# Side-chain replacements in a nanobody against a PqqD family protein

A tyrosine on a strand of the target, a PqqD family protein, stood at the center of the modelled site, where it met both the framework and CDR3 of a nanobody. Every structure and every effect on binding reported here was computed rather than measured.

Target sequence: MLNSSHIKPQILPDHAVALVPHILMQDVADETALLNLQTEKYFSQNAIATEMLSVLTESDSIAAAYDLLLERYEVTPERLKQDLLSFIEQLLKAELIELQMRT

Starting nanobody: EVQLVESGGGVVQPGGSLRLSCAASGFTLSEYVNYWYRQAAGIERELIAQINRDGRTYYVDSVKGRFTISRDNSENTMYLQMNSLRAEDTGLYYCAKTEPGPGGYFGEIIWGQGTLVTVSS

Predicted complex (target, then binder):
Amino acid sequence: MLNSSHIKPQILPDHAVALVPHILMQDVADETALLNLQTEKYFSQNAIATEMLSVLTESDSIAAAYDLLLERYEVTPERLKQDLLSFIEQLLKAELIELQMRT
Amino acid sequence: EVQLVESGGGVVQPGGSLRLSCAASGFTLSEYVNYWYRQAAGIERELIAQINRDGRTYYVDSVKGRFTISRDNSENTMYLQMNSLRAEDTGLYYCAKTEPGPGGYFGEIIWGQGTLVTVSS
């Protein structure tokens, strides 16, 4: 794991997003608590983030997820792009997702 | 320094009641989503109750109708009123808050030290 702690991963529009193994999730209303069993760290995400993660993991690519979310929300393209990329970076830093080339 | 300090745990009989307190320092509780979690022996911590910034509350099914989360903003203190306690409610109870990242919609959970609740017949 020589470089994992200091490299910001390159995020490309045609990447797919997958949960890493060994994530436990618990839903309360529209929000989700997440536990990474490997790191033993707990996280929360609000209703919007819960939907973003769902759309990311169910879409063929980040670009496809972006297009779907843009249709669902009244948000500018620029604002959604910034929020989605920031969210993906936070999920990567939390070791909750991995990026994949097309499946 | 951000701190969450739980108190009010103890030993009670089934059907009894307890009120847990969570005193916060170093931050204002009402600016964050706050939680109660519990941990039975050999199990990961389980979310049981949540109070949002606007005061809206949520509960898991196993505690609905028996437990009530509340917050006293003037005291910077959160509470969990536990009624009709059962043996399966035994565990270590933690208060917690989100430490939000950019955008405020995702964050790591920050914990107190926990207070022990034992429900025994």

Residues are numbered sequentially along each chain, not by an antibody scheme. The tyrosine, target Y42, was surrounded by binder Y37, R45, I109 and W111. CDR3 ran alongside the same strand, with binder I109, G107 and Y105 forming backbone hydrogen bonds to target Y42, S44 and N46, respectively. Each variant was made from and compared with the baseline, the best design up to that point.

## I109L

Binder I109 in CDR3 paired with the backbone of target Y42 and packed against Y42, F43 and S44. Leucine was predicted to be beneficial and entered the baseline. It kept the backbone bond and both aromatic contacts but no longer packed against S44. Nearby, binder E108 reached target K41, while binder T98 lost its hydrogen bond to S44. Moving the side-chain branch away from the backbone may have eased the fit against the rings.

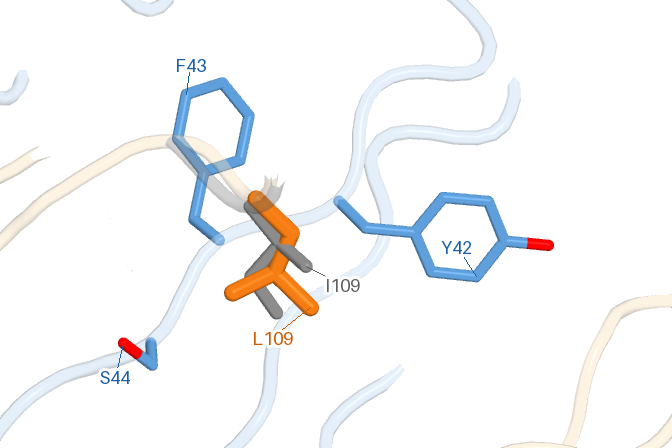
I109L with target Y42, F43 and S44, showing the old side chain in gray, the new one in orange and target residues in blue. In every panel, a dashed line is a polar contact in that particular model; only those that persist from model to model count as bonds in the text.

## F106W

Binder F106 in CDR3 occupied a largely hydrophobic pocket formed by target strand residues F43 and Q45, helix residues F87, Q90, L91 and A94, and loop residue L96. Tryptophan gave a large predicted loss. It touched the same residues, but binder P102 lost its backbone hydrogen bond to target Q90. The larger ring probably fitted only by straining the surrounding loop.

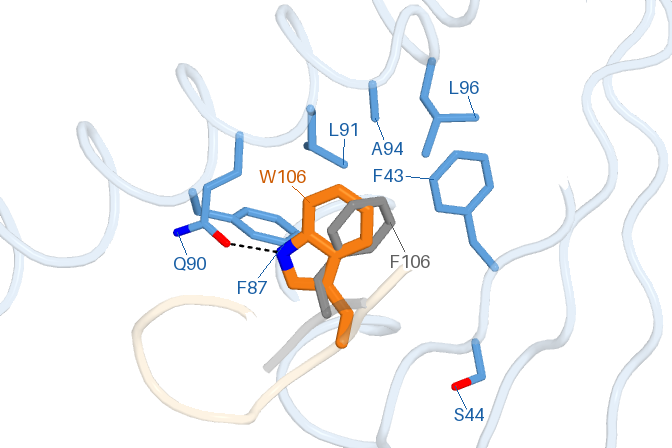
F106W among target F43, F87, Q90, L91, A94 and L96.

## Y105Q

Besides its backbone bond to target N46, binder Y105 lay against N46, I48, M52 and D83 and hydrogen-bonded to D83. The replacement was predicted to be neutral, and the baseline kept tyrosine. Glutamine preserved the backbone bond and the contacts with N46 and I48, which suggests that reaching M52 and D83 added little.

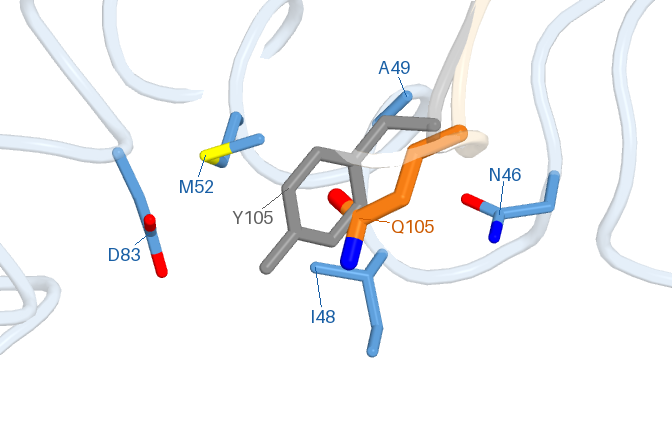
Y105Q beside target N46, I48, A49, M52 and D83.

## E108D

Binder E108 in CDR3 rested against target K41 and F43. The calculation strongly disfavored aspartate, and the variant could not be placed reliably on the target. Aspartate keeps the charge but is one methylene shorter, so reach or its poorer strand propensity may have mattered, although no contacts were available to confirm either idea.

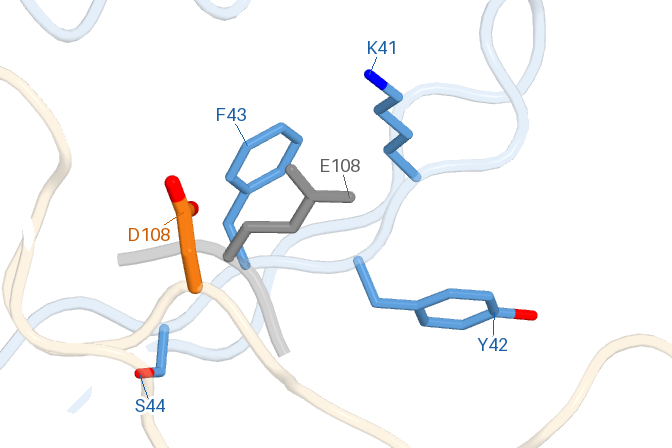
E108D laid onto the baseline pose, with target K41, Y42, F43 and S44.

## F106N

The ring of binder F106 spanned the pocket from target F43 to F87, L91 and L96. Asparagine was predicted to be strongly deleterious. It packed only against Q90, and binder L47 lost its backbone hydrogen bond to target Q26. A small polar amide probably left the hydrophobic pocket unfilled, a cost that new contacts from binder Y105 to target A49 and F87 did not offset.

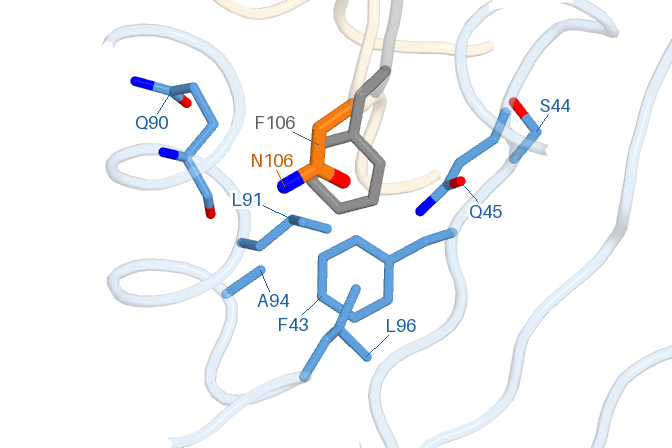
F106N with target F43, Q45, Q90, L91, A94 and L96.

## Y105S

Binder Y105 extended from target N46 across the helical residues I48, M52 and D83. Shortening it to serine produced a predicted loss. Only the backbone bond to N46 remained. Taken with the neutral glutamine variant, this suggests that the position needed enough side chain to cover N46 and I48, though not necessarily a ring.

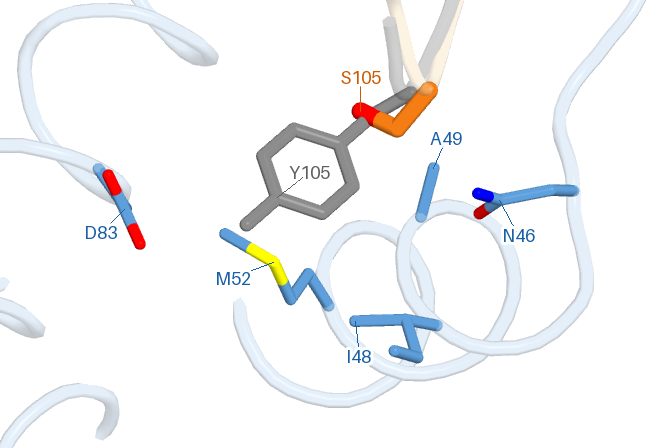
Y105S near target N46, I48, A49, M52 and D83.

## G101R

Binder G101 in CDR3 only grazed target Q90. Arginine was disfavored by the calculation. Its long side chain added no substantial contact, and neighboring binder P102 lost both its hydrogen bond and its packing with Q90. Glycine may have allowed a loop shape that held P102 against the target helix.

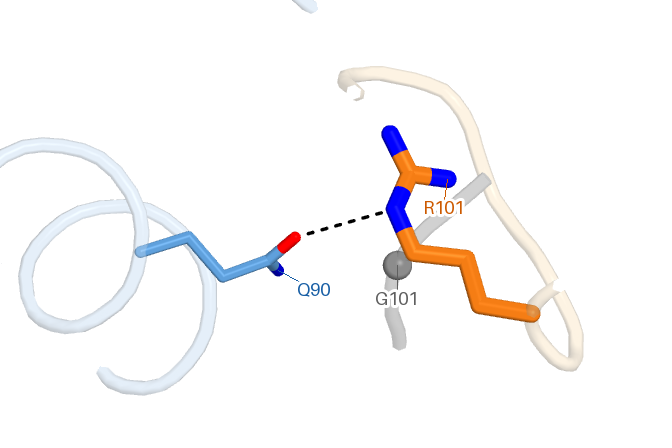
G101R and target Q90, with the baseline binder laid onto the variant's pose.

## G107L

Binder G107, midway along the paired stretch of CDR3, formed a backbone hydrogen bond with target S44. A large predicted loss followed its replacement by leucine. The bond survived, but binder P102 stopped packing against target Q90, while binder Y105 picked up target A49 and F87. These shifts hardly explain so large an effect. Possibly the loop had no room for a side chain here, or needed glycine's backbone freedom.

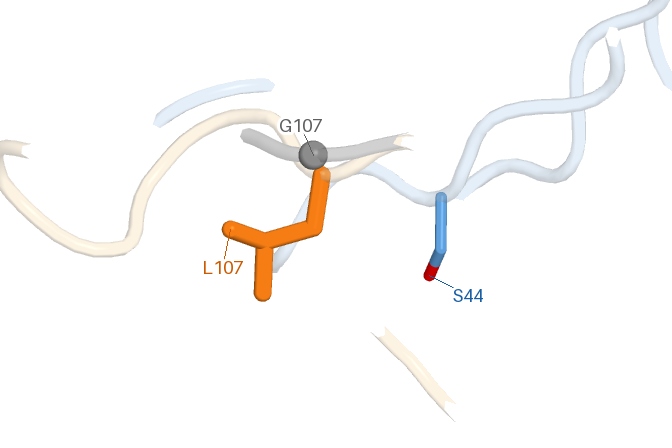
G107L opposite target S44.

## Q50I

Binder Q50 in CDR2 hydrogen-bonded to target E31. Isoleucine brought a predicted gain and was carried forward with L109. It exchanged the hydrogen bond for packing against V28 and E31. Binder L47 also gained contact with target A33, while binder Y58 lost contact with V28. Covering the nonpolar parts of this patch was probably worth more than the amide's hydrogen bond, which had to compete with water.

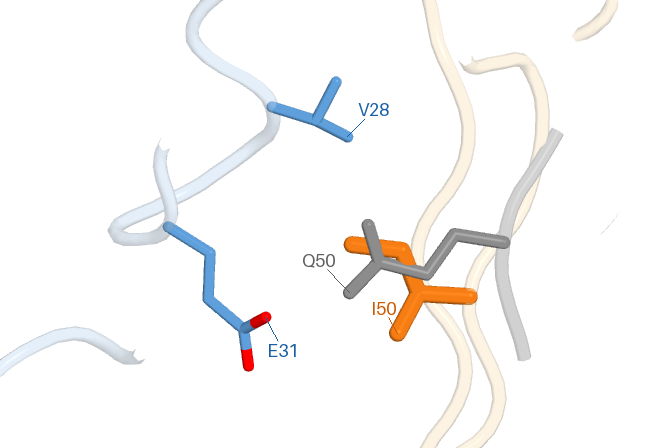
Q50I beside target V28 and E31.

## T98F

Binder T98 in CDR3, whose hydrogen bond had disappeared with I109L, made only marginal contact with target S44. The calculation favored phenylalanine, which joined I50 and L109 in the baseline. The ring packed against S44, although binder E108 lost its contact with target K41. The larger side chain likely filled space that threonine had left open beside the strand.

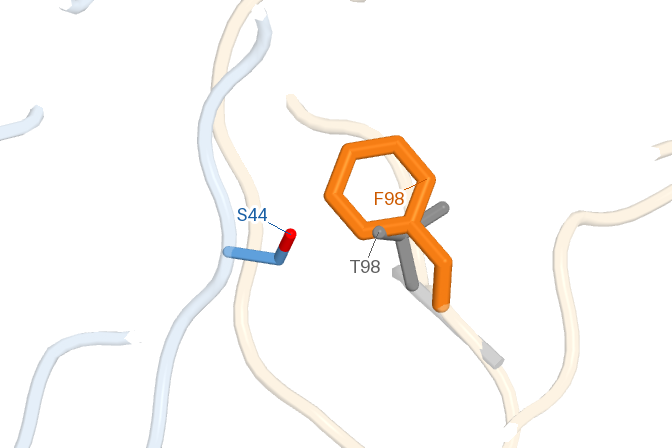
T98F next to target S44.

## F106P

In the updated baseline, binder F106 still sat between target F43 and the helix bearing F87 and L91. Proline was predicted to be highly deleterious, and no dependable model of the complex emerged. It lacks the reach of a phenyl ring and restricts the backbone, so it may have both emptied the pocket and disturbed the pairing of binder Y105 and G107.

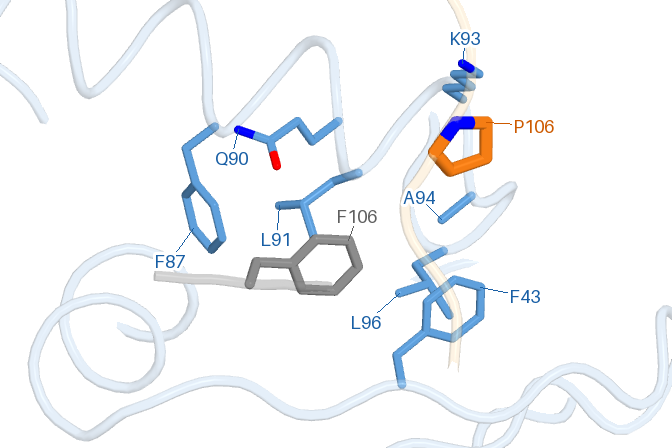
F106P laid onto the baseline pose, with target F43, F87, Q90, L91, A94 and L96.

## F106I

The pocket contacts of binder F106 extended to target L91, A94 and L96. Isoleucine led to a predicted loss. It retained F43, Q45, F87 and Q90 but missed L91, A94 and L96. Binder Y105 traded packing against target N46 for A49 and F87, and binder E108 regained target K41. Hydrophobic character apparently substituted only in part for the length and flat shape of the ring.

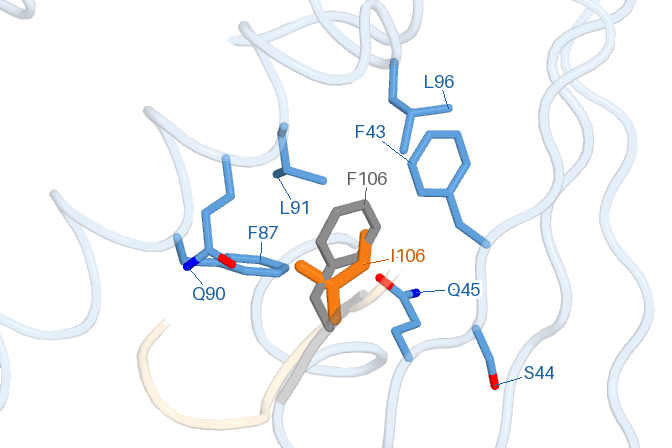
F106I among target F43, Q45, F87, Q90, L91 and L96.

## Y35K

Binder Y35 in CDR1 hydrogen-bonded to both target E31 and S44. Lysine was strongly disfavored by the calculation. It nevertheless formed a salt bridge with E31 and a hydrogen bond to S44, while binder Y37 lost its packing against target Y42. The rigid tyrosine ring may have supported the neighboring framework contacts, and the ion pair may not have repaid the cost of removing water from lysine.

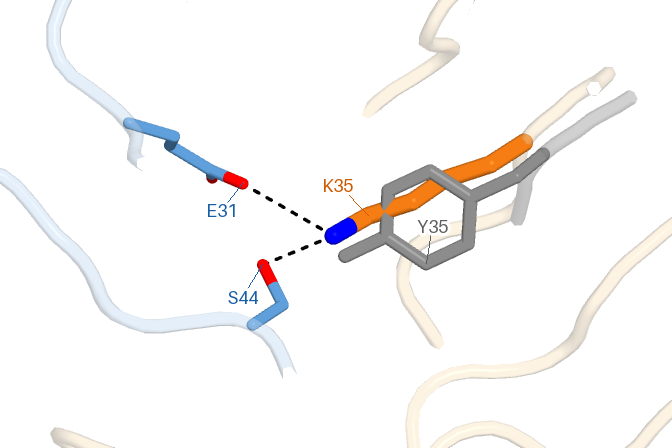
Y35K with target E31 and S44.

## F98S

The ring of binder F98 lay against target S44. Serine was predicted to be deleterious, so phenylalanine stayed. The small side chain scarcely reached S44, and binder Y105 lost its packing against target N46, though binder E108 recovered target K41. Serine and threonine both ranked below phenylalanine, consistent with a benefit from filling this space.

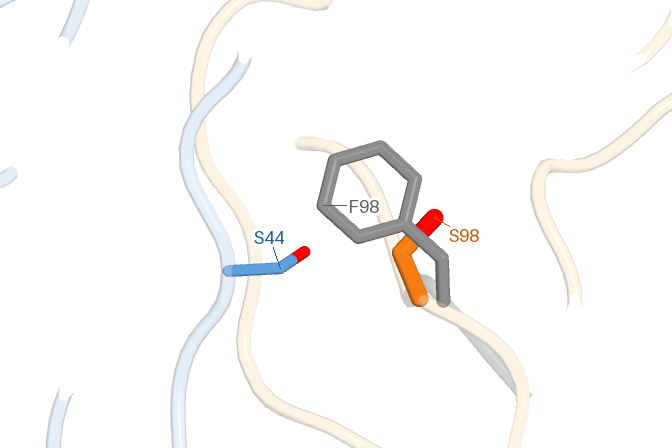
F98S next to target S44.

## G107H

Binder G107 met target S44 through a backbone hydrogen bond alone. Histidine caused a large predicted loss and left the nanobody's placement uncertain. Since leucine had also fared poorly, the likely problem was added bulk or lost flexibility rather than a particular side-chain chemistry.

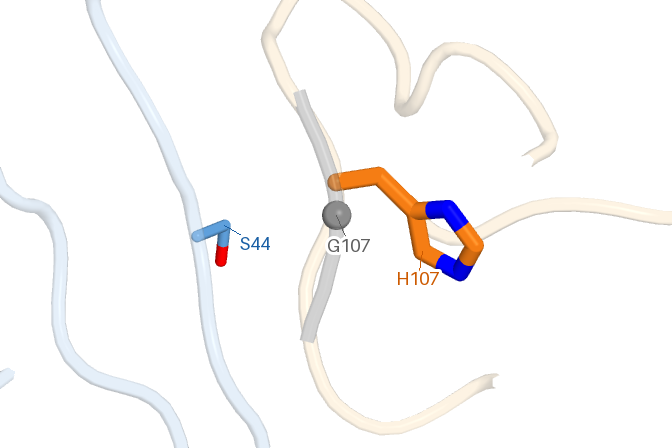
G107H with target S44.

## I50R

Binder I50 covered target V28 and E31. The calculation found arginine about equivalent, and isoleucine remained in the baseline. Arginine formed salt bridges with target D30 and E31, hydrogen-bonded to the V28 backbone and packed against E31. These polar gains may have been balanced by desolvation and the lost packing against V28. Both residues packed against E31, which glutamine had not.

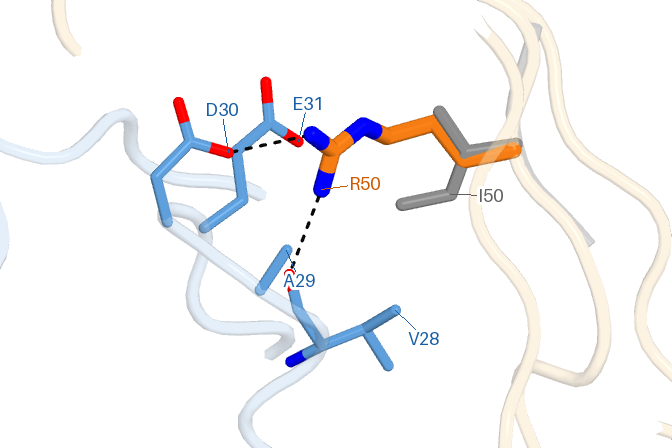
I50R beside target V28, A29, D30 and E31.

## Y105K

Binder Y105 contacted target N46, I48 and M52 and hydrogen-bonded to D83. With lysine, the predicted loss was large. The nanobody adopted a different pose, in which K105 merely brushed target P13 and A63. Because uncharged glutamine had been tolerated, a positive charge near hydrophobic I48 and M52 may have been responsible, despite the nearby D83. The altered pose makes that reading tentative.

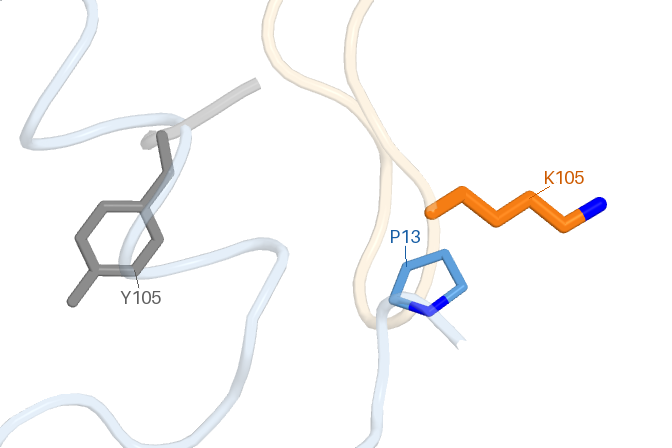
Y105K and target P13, with the baseline binder laid onto the variant's pose.

## F106K

Binder F106 was enclosed mainly by nonpolar target residues, including F43, F87, L91 and L96. Lysine was predicted to be strongly deleterious, and the calculation did not settle on a trustworthy arrangement of the two proteins. The pocket has no acidic residue in its lining, so burying an ammonium group there was probably costly.

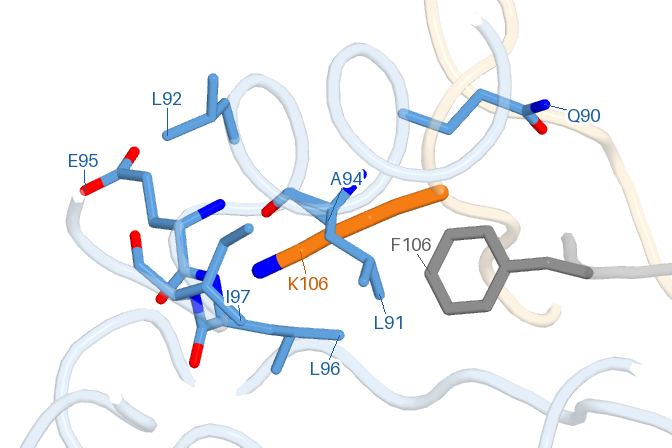
F106K laid onto the baseline pose, with target Q90, L91, A94 and L96.

## Final design and target preferences

The best design was Q50I+T98F+I109L, which showed a large predicted gain over the starting nanobody and had a confidently modelled interface.

Final nanobody: EVQLVESGGGVVQPGGSLRLSCAASGFTLSEYVNYWYRQAAGIERELIAIINRDGRTYYVDSVKGRFTISRDNSENTMYLQMNSLRAEDTGLYYCAKFEPGPGGYFGELIWGQGTLVTVSS

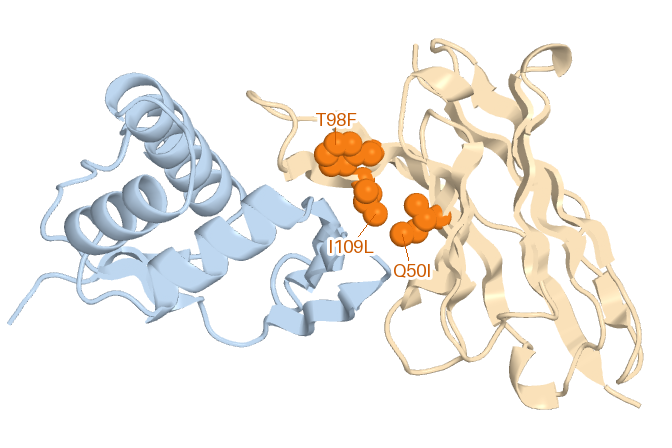
The whole final complex, with the target in pale blue, the binder in pale orange and the Q50I+T98F+I109L side chains as orange spheres.

The predictions favored a CDR3 that paired its backbone with target Y42, S44 and N46 and placed phenylalanine at binder position 106 in the pocket between strand and helix. Around that anchor, they preferred glycine at 101 and 107, glutamate over aspartate at 108, leucine over isoleucine at 109, and phenylalanine over small polar residues at 98. Position 105 accepted tyrosine or glutamine, both uncharged and long enough to reach target I48.

Outside CDR3, the calculation favored tyrosine at binder position 35, bridging target E31 and S44, and a side chain at 50 that packed against E31, whether isoleucine or arginine. The framework contacts around target Y42 persisted in the final design, but those binder positions were not varied.

On these predictions, the replacements to avoid were larger, smaller or charged residues at 106, bulky side chains at either glycine, shortening to serine at 98 or 105 or to aspartate at 108, and lysine at 35 or 105, even with an acidic target residue close by.